# An antibody Fv against a bacterial DUF4258 protein

The starting design was an antibody Fv that met its target, a bacterial DUF4258 domain-containing protein, chiefly through two heavy-chain loops. All structures and binding outcomes described here were computed, and none was measured in an assay. Residues are numbered sequentially along each chain, not by an antibody convention.

Target sequence: MDKNYGNVIWTNHVLQRLTERHISQADSWATWRNPDNSRYAASRSAWVYYRTIGGKKFEVVAKKNKQGQWVILSVWCKPVFKNKSKQSKSNSFWKLILNQLFW

Starting design: VH: EVQLVQSGAEVKKPGASVKVSCEASGYTFRSYTHNWVRQATGQGPEWMGWMLQEYDLDGYAQKFQGRVTLTGDTSISTAYMELSSLRSEDTAVYYCARNKGSFYDDGDQYFALWGRGTLVTVSS VL: DIVMTQSPSILSASVGDRVTITCRASQTVGNYLAWYQQKPAEAPKLLIYKASTLHSGVPSRFSGSGSGTEFTLTISSLQPDDFGIYYCQQSDYMPPNFGQGTKVEIK

Backbone model:
Amino acid sequence: MDKNYGNVIWTNHVLQRLTERHISQADSWATWRNPDNSRYAASRSAWVYYRTIGGKKFEVVAKKNKQGQWVILSVWCKPVFKNKSKQSKSNSFWKLILNQLFW
Amino acid sequence: EVQLVQSGAEVKKPGASVKVSCEASGYTFRSYTHNWVRQATGQGPEWMGWMLQEYDLDGYAQKFQGRVTLTGDTSISTAYMELSSLRSEDTAVYYCARNKGSFYDDGDQYFALWGRGTLVTVSS
Amino acid sequence: DIVMTQSPSILSASVGDRVTITCRASQTVGNYLAWYQQKPAEAPKLLIYKASTLHSGVPSRFSGSGSGTEFTLTISSLQPDDFGIYYCQQSDYMPPNFGQGTKVEIK
Repeated sequence: MDKNYGNVIWTNHVLQRLTERHISQADSWATWRNPDNSRYAASRSAWVYYRTIGGKKFEVVAKKNKQGQWVILSVWCKPVFKNKSKQSKSNSFWKLILNQLFW
Repeated sequence: EVQLVQSGAEVKKPGASVKVSCEASGYTFRSYTHNWVRQATGQGPEWMGWMLQEYDLDGYAQKFQGRVTLTGDTSISTAYMELSSLRSEDTAVYYCARNKGSFYDDGDQYFALWGRGTLVTVSS
Repeated sequence: DIVMTQSPSILSASVGDRVTITCRASQTVGNYLAWYQQKPAEAPKLLIYKASTLHSGVPSRFSGSGSGTEFTLTISSLQPDDFGIYYCQQSDYMPPNFGQGTKVEIK
């Protein structure tokens, strides 16, 4: 994992989370760089970027620091289920697994 | 040995500014988030903002946006809080506090280490 | 902002009593909740974090429970050193705000 991947700053916390959660740094960067959607989260005082890549929905939280550099503060991803009615019949075990992944 | 030492009490007039210092010892200052929390007599604590020197990040409670500035000097392990345009309702004890963990993303905003507080009195 | 509401506001108790203080959040905060003790003229002191984890050096008579919107702090046998004001604080979202406090005083 590169602390300066794609000319943005990655915190040690985020780098650890990428490893622990098996999240691609490249996909996380692509989510920040070319998101499907973005919003400003007042509760976090930061920007939130969303993108679906390879059947996973990424959420990347980033904020400019005092030097005008972007810092990646949080990265999360979860699987995307295309057939919601069929997926709503999935057993409790898979729902529990997904909750653990997204903690 | 692990401690936060704050500057002394201040008496200010309305409209003035105050700058409170908070010197850290016994740990790597730049790697921890430092917070400022104030408390008026008979009231609960009120969070004002945070700063993390390593990444040059800060954040402010909306109530104080535009009046408070948080800075740090890593060479002397010291955090500063400056509050401008003081009013009588700004009379309070101002605390610096360090997070238990090194960053906030996992709900790590637990204030494990506190300074003793700095009384700021605003009176005409 | 998330509103943190504590009850009771004042609790009169005797040494040896079992004391329970409650904290309600206006929306779910998961288990991201801390409890602090504040004695007169002192800074708050962290007792419990992540709803139920005892901070280092805190006596085992203190315990926390709850998740989501409702949380409790329990002192199993109140000691003279435990009189003071107790605050809950959520840490799930910014700003990490506090409850209004519960004063525990001698009956």

In CDR-H2, heavy-chain Y55 lay against target I9 and T11 and hydrogen-bonded to N12 and N65. Heavy-chain L57 rested on target K63, N65 and V71, while heavy-chain D56, D58 and framework L70 gathered around target K66. In CDR-H3, heavy-chain F103, Y104 and D105 covered target H13, L73 and S74, and heavy-chain D106 formed salt bridges with target R17 and R21.

Each variant was compared with the template, the best design up to that point.

## The heavy-chain loops and target K66

Swapping in heavy-chain D56P+D106E was predicted to weaken binding. Proline kept the backbone hydrogen bond to target K66 but lay against Q67 instead of N65 and K66. The longer glutamate left target R17 and R21 for a salt bridge with R44. The pose shifted, bringing heavy-chain E54 to target N12 and light-chain Y93 to target S43, but parting heavy-chain L57 from target K63. The cost could not be assigned to either mutation alone.

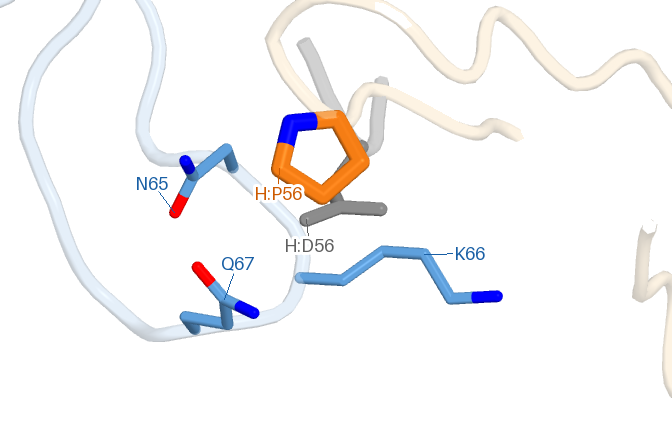
Heavy-chain D56P beside target N65, K66 and Q67, with the old side chain gray, the new one orange and the target's residues blue. The close-ups each come from a single predicted structure, whose polar contacts are dashed; the text follows the consensus of the predictions, so the two can differ.

For heavy-chain M51W, the computed verdict was strongly detrimental. The methionine had only grazed target K66, yet with tryptophan the complex could not be modelled reliably. So slight a contact does not explain the loss, and the bulky ring may instead have disturbed the base of CDR-H2.

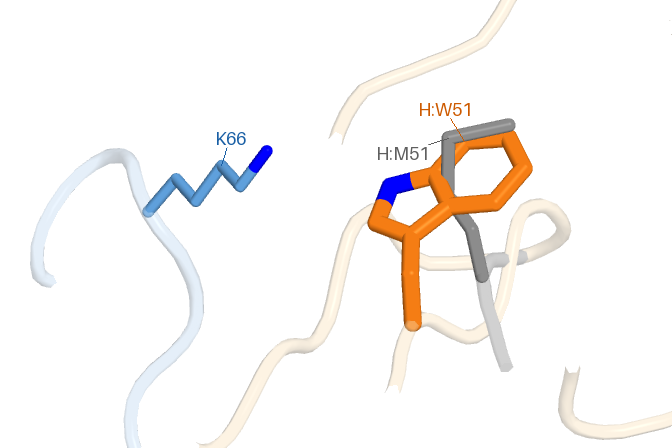
Heavy-chain M51W near target K66.

Heavy-chain D56N+D106L, placed in the template, shifted predicted binding favorably. Asparagine, a neutral counterpart of aspartate, kept the contact with target N65 and the backbone bond to K66. Leucine gave up the salt bridges to target R17 and R21 and found no steady partner as the pose shifted. The contacts do not explain the gain, although exposed salt bridges often contribute little because their charges are already well solvated. Both mutations were carried forward.

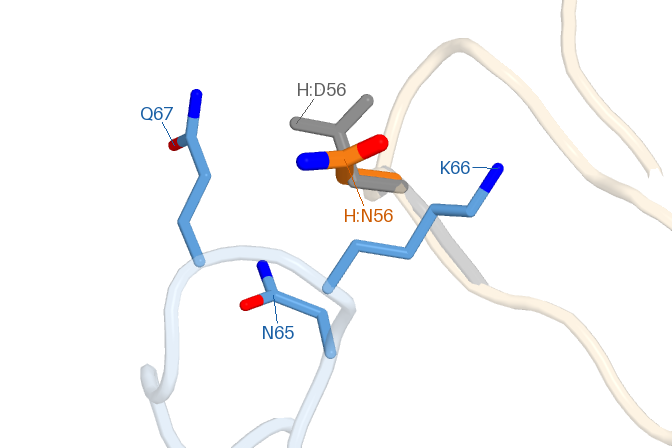
Heavy-chain D56N with target N65, K66 and Q67.

Against this new template, heavy-chain N56S+D58S was predicted to make a much poorer binder. S56 retained the old contacts and added a hydrogen bond to target Q67. S58, however, only brushed target K63 and K66, where aspartate had made a backbone hydrogen bond to the first and leaned on the second. Heavy-chain F103 also left target H13. Removing an acid from beside two lysines is a plausible cause, though the pairing left it unproven.

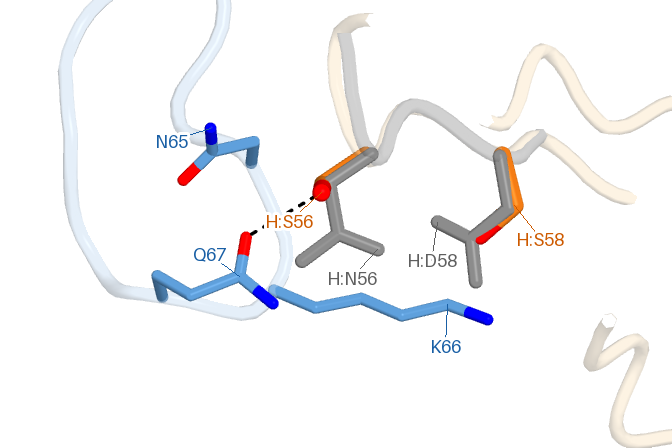
Heavy-chain N56S+D58S near target N65, K66 and Q67, with the old binder laid onto the new pose.

## CDR-H2 and the surface around target I9, T11 and V71

The heavy-chain Y55H+S102F variant was modelled as a far weaker binder than the template. No dependable pose emerged. Histidine is shorter than tyrosine and may have been unable both to cover target I9 and T11 and to reach the N12 backbone. Heavy-chain S102 had no steady contact to lose, but a large ring there could have done harm of its own.

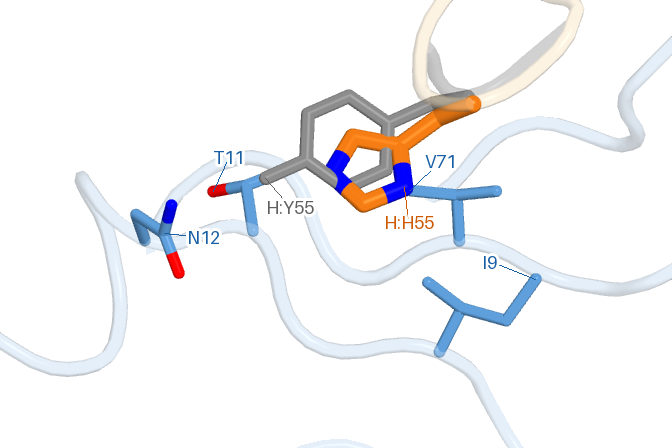
Heavy-chain Y55H among target I9, T11, N12 and V71.

With heavy-chain L57A+F103H, predicted engagement with the target faded sharply. L57 had spanned target K63, N65 and V71, and F103 had rested on target T11 and H13. The variant could not be placed with confidence, perhaps because it reduced nonpolar surface in both loops at once.

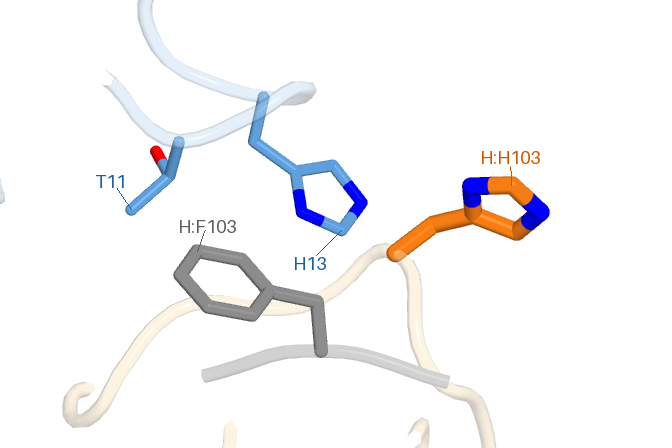
Heavy-chain F103H near target T11 and H13, with the variant laid onto the earlier design's pose.

Introducing heavy-chain Y55L+Y104N was expected to leave a much weaker binder. The modelled arrangement was again uncertain. Leucine is hydrophobic but has neither the flat ring nor the hydroxyl that Y55 presented to target I9, T11 and N12. Heavy-chain Y104 made only a glancing contact with target H13 in this template, which made position 55 the likelier source of the loss.

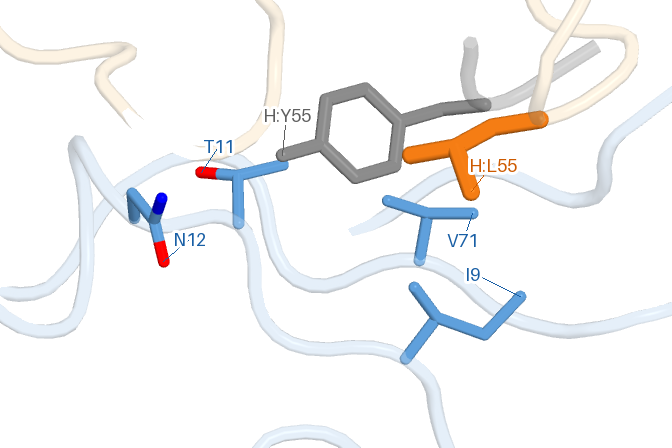
Heavy-chain Y55L with target I9, T11, N12 and V71.

Heavy-chain N56I+L57R drew a strongly detrimental computed verdict. No trustworthy pose was found. Arginine would put a positive charge where leucine had lain against target V71 and K63, itself positive. The branched isoleucine might also have strained the backbone that bonded to target K66.

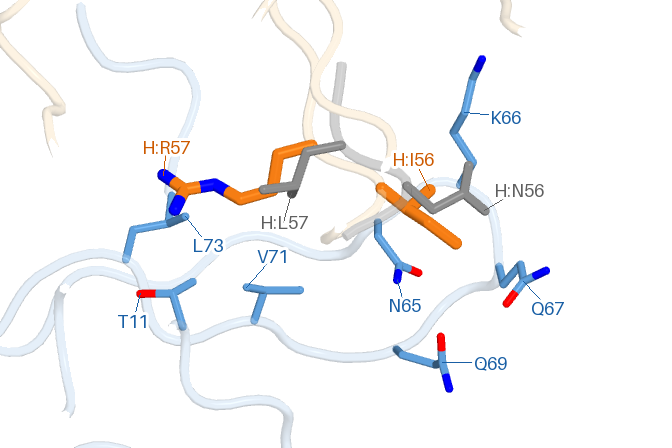
Heavy-chain N56I+L57R near target T11, N65, K66, V71 and L73, with the variant laid onto the earlier design's pose.

Placing heavy-chain N56G+D105V in the template left predicted binding about where it was. Glycine lost the contact with target N65 but kept the backbone bond to K66, which needs no side chain. D105 had no steady partner in this template, and valine merely skimmed target F102. Neither original side chain appeared essential, and the template was retained.

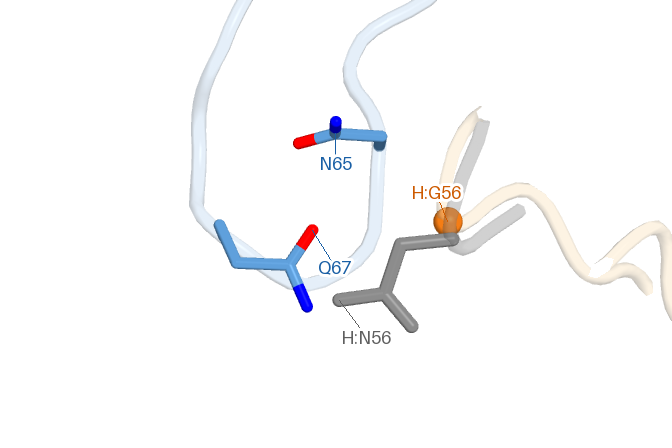
Heavy-chain N56G near target N65 and Q67, with the old binder laid onto the new pose.

Against the template, heavy-chain Y55F was predicted to give a far poorer binder. This single mutation kept the ring that had covered target I9 and T11 and removed only the hydroxyl, yet the complex lost its well-defined pose. The hydroxyl's hydrogen bond to the target N12 backbone was therefore probably central. Histidine and leucine at this position had lacked that hydroxyl too.

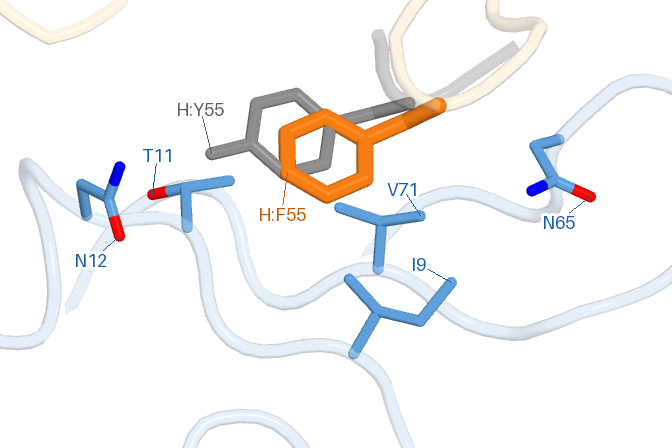
Heavy-chain Y55F with target I9, T11, N12, N65 and V71, the variant laid onto the earlier design's pose.

The heavy-chain Y55D+L57Y variant was computed to bind much more weakly than the template. It yielded no reliable arrangement. Aspartate put a short, charged group in place of the ring on target I9 and T11, while tyrosine may have crowded the leucine's site by target K63, N65 and V71. Losing Y55 could have sufficed, so little was learned about position 57.

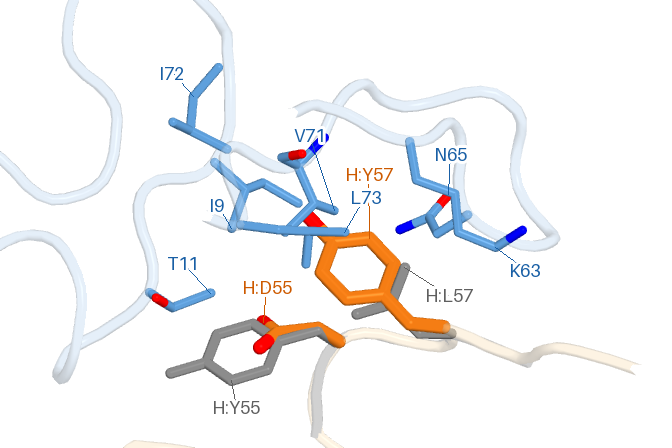
Heavy-chain Y55D+L57Y near target I9, T11, K63, N65 and V71, with the variant laid onto the earlier design's pose.

The modelled engagement of heavy-chain N56H+D58S fell steeply. The contacts these positions had made with target K63, N65 and K66 could not be followed, because the pose was uncertain. Both variants carrying D58S had fared badly, consistent with a preference for aspartate there, but both had also altered position 56.

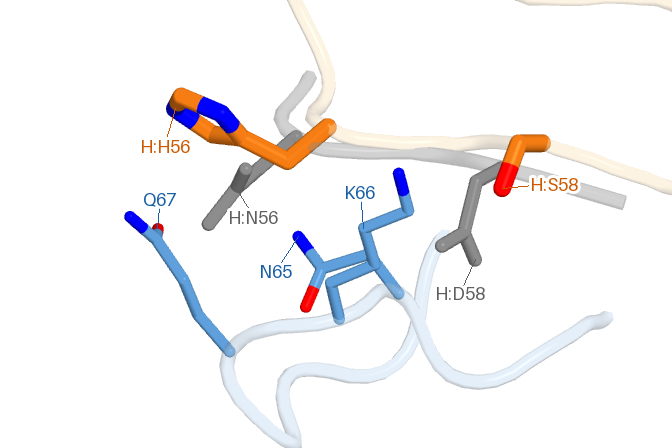
Heavy-chain N56H+D58S beside target N65, K66 and Q67.

## CDR-L3 and target S43 to S45

Swapping in light-chain D92Y+M94E was predicted to strengthen binding. M94 had lain against target S43 and R44. Glutamate kept its backbone bond to S43 and exchanged that packing for a hydrogen bond to S45. Tyrosine lightly touched target S43, whereas D92 had lacked a steady contact, and the pose shifted. A polar side chain plausibly suited this serine-rich patch, although the credit belonged to the pair. Both mutations joined the template.

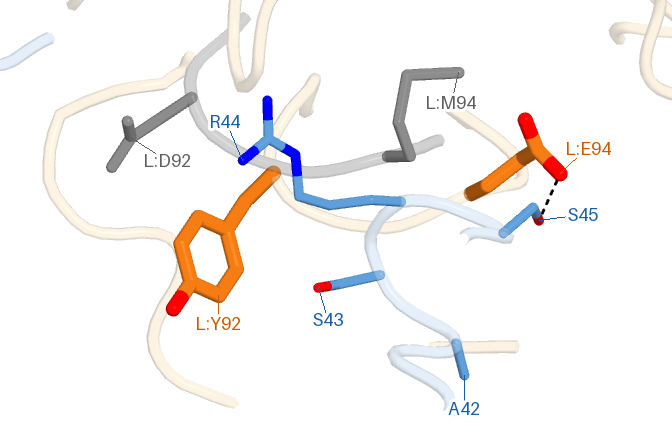
Light-chain D92Y+M94E with target A42, S43, R44 and S45.

For heavy-chain S102K + light-chain E94D, the computed verdict was detrimental. Aspartate preserved the hydrogen bonds to target S43 and S45 and added packing against S43. Lysine, like the serine before it, made no steady contact. The contacts therefore offered no clear reason for the loss.

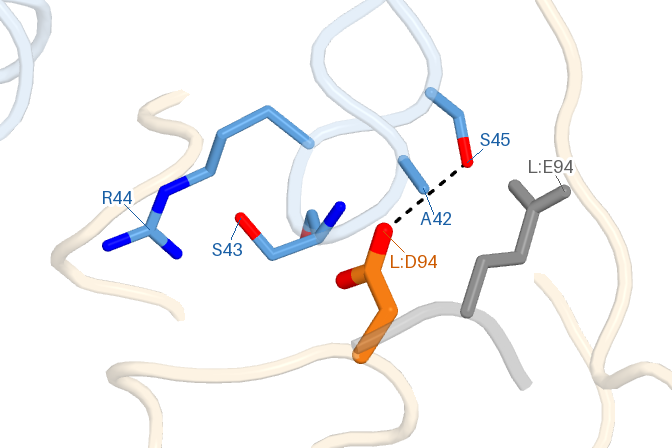
Light-chain E94D with target A42, S43, R44 and S45.

## CDR-H3 and the surrounding contacts

Heavy-chain Y104R, placed in the template, moved predicted binding in a favorable direction. The tyrosine had by then settled on target L73, whereas arginine lay against H13. Heavy-chain F103 moved from target H13 to L73, heavy-chain L106 joined it there, and light-chain Y92 gained a backbone hydrogen bond to target R44. The benefit may have come from this rearrangement, which matched two nonpolar side chains with a leucine and a polar one with the histidine. Y104R was carried forward.

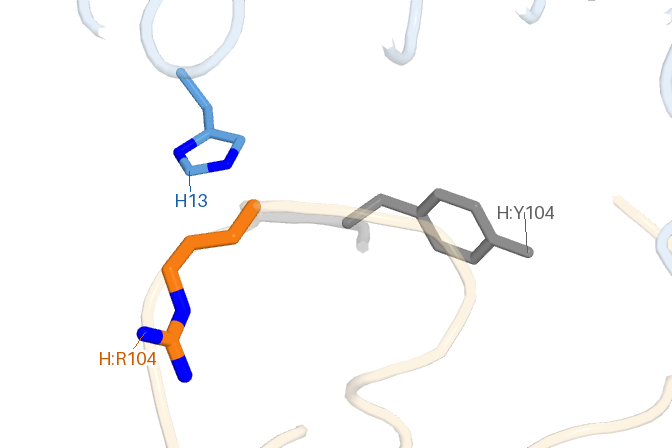
Heavy-chain Y104R beside target H13, with the old binder laid onto the new pose.

Against that template, heavy-chain F103L + light-chain Y93R was predicted to make a much poorer binder. Leucine left target L73 and only grazed H13, while arginine kept the tyrosine's contact with target S43. Heavy-chain W50, R104 and L106 lost their contacts with target K63, H13 and L73, respectively, although heavy-chain D105 reached target W103. The phenyl ring may have organized CDR-H3, but a new positive charge near target R44 could also have hurt.

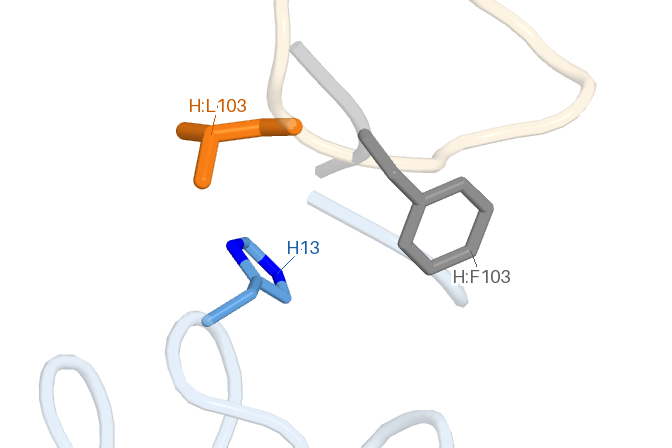
Heavy-chain F103L near target H13, with the old binder laid onto the new pose.

The heavy-chain N56H + light-chain E94Y variant was modelled as a far weaker binder than the template. Histidine kept the backbone bond to target K66 and the contact with N65, but leaned on Q67 instead of K66. Tyrosine lay against target S43 and R44 without the glutamate's hydrogen bonds to S43 and S45, and light-chain Y93 slipped off S43. Those lost bonds were a plausible cause, though N56H had also appeared in an earlier unfavorable variant.

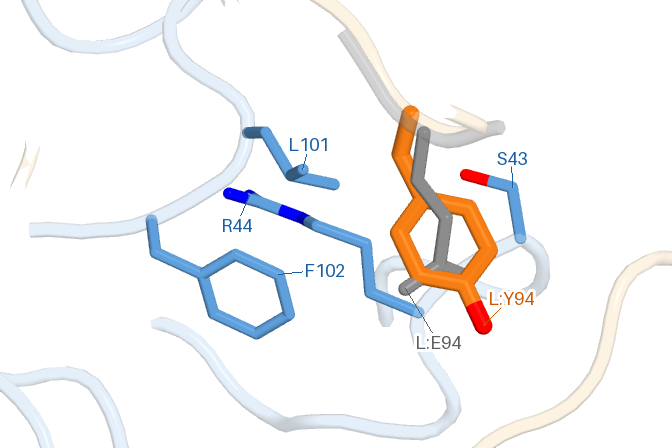
Light-chain E94Y with target S43, R44, L101 and F102, the old binder laid onto the new pose.

With heavy-chain E54Q, predicted engagement remained roughly steady. Glutamate had hydrogen-bonded to target N12, whereas glutamine made only a faint contact with it. That bond apparently contributed little, and the template kept E54.

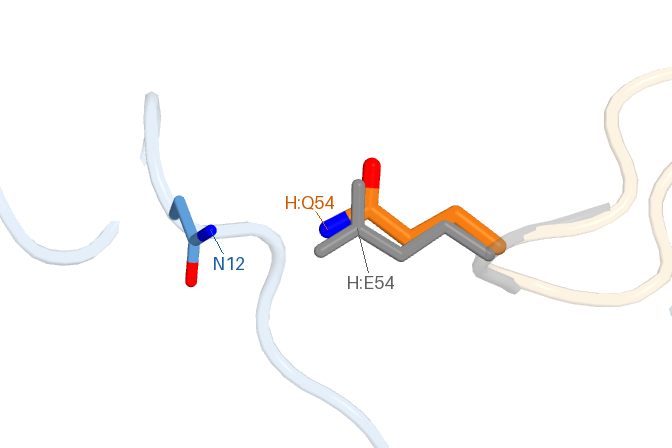
Heavy-chain E54Q beside target N12.

## The assembled interface

The best design combined heavy-chain D56N+Y104R+D106L with light-chain D92Y+M94E. It was predicted to bind far better than the starting design, with a confidently modelled interface.

Final design: VH: EVQLVQSGAEVKKPGASVKVSCEASGYTFRSYTHNWVRQATGQGPEWMGWMLQEYNLDGYAQKFQGRVTLTGDTSISTAYMELSSLRSEDTAVYYCARNKGSFRDLGDQYFALWGRGTLVTVSS VL: DIVMTQSPSILSASVGDRVTITCRASQTVGNYLAWYQQKPAEAPKLLIYKASTLHSGVPSRFSGSGSGTEFTLTISSLQPDDFGIYYCQQSYYEPPNFGQGTKVEIK

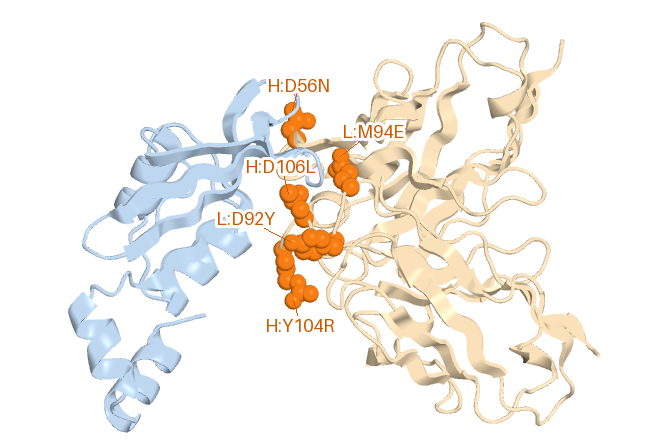
The whole final complex, with the target pale blue, the binder pale orange and the side chains that differ from the start as orange spheres.

The predictions most clearly favored tyrosine at heavy-chain 55, its ring against target I9, T11 and V71 and its hydroxyl bonded to the N12 backbone. On evidence from paired mutations, they also favored leucine at heavy-chain 57 against target K63, N65 and V71, and aspartate at heavy-chain 58 beside target K66. Heavy-chain 56 seemed to act mainly through its backbone bond to K66, with asparagine or glycine acceptable.

In CDR-H3, the favored arrangement set heavy-chain F103 and L106 on target L73 and heavy-chain R104 on target H13. The starting salt bridges to target R17 and R21 were dispensable. In CDR-L3, the best design had tyrosines at light-chain 92 and 93 by target R44 and S43, and glutamate at light-chain 94 bonded to S43 and S45.

The predictions argued most firmly against removing the hydroxyl of heavy-chain Y55 or putting tryptophan at heavy-chain 51. Less directly, they discouraged replacing heavy-chain L57, D58 or F103, or placing a bulky ring at heavy-chain 56 or light-chain 94.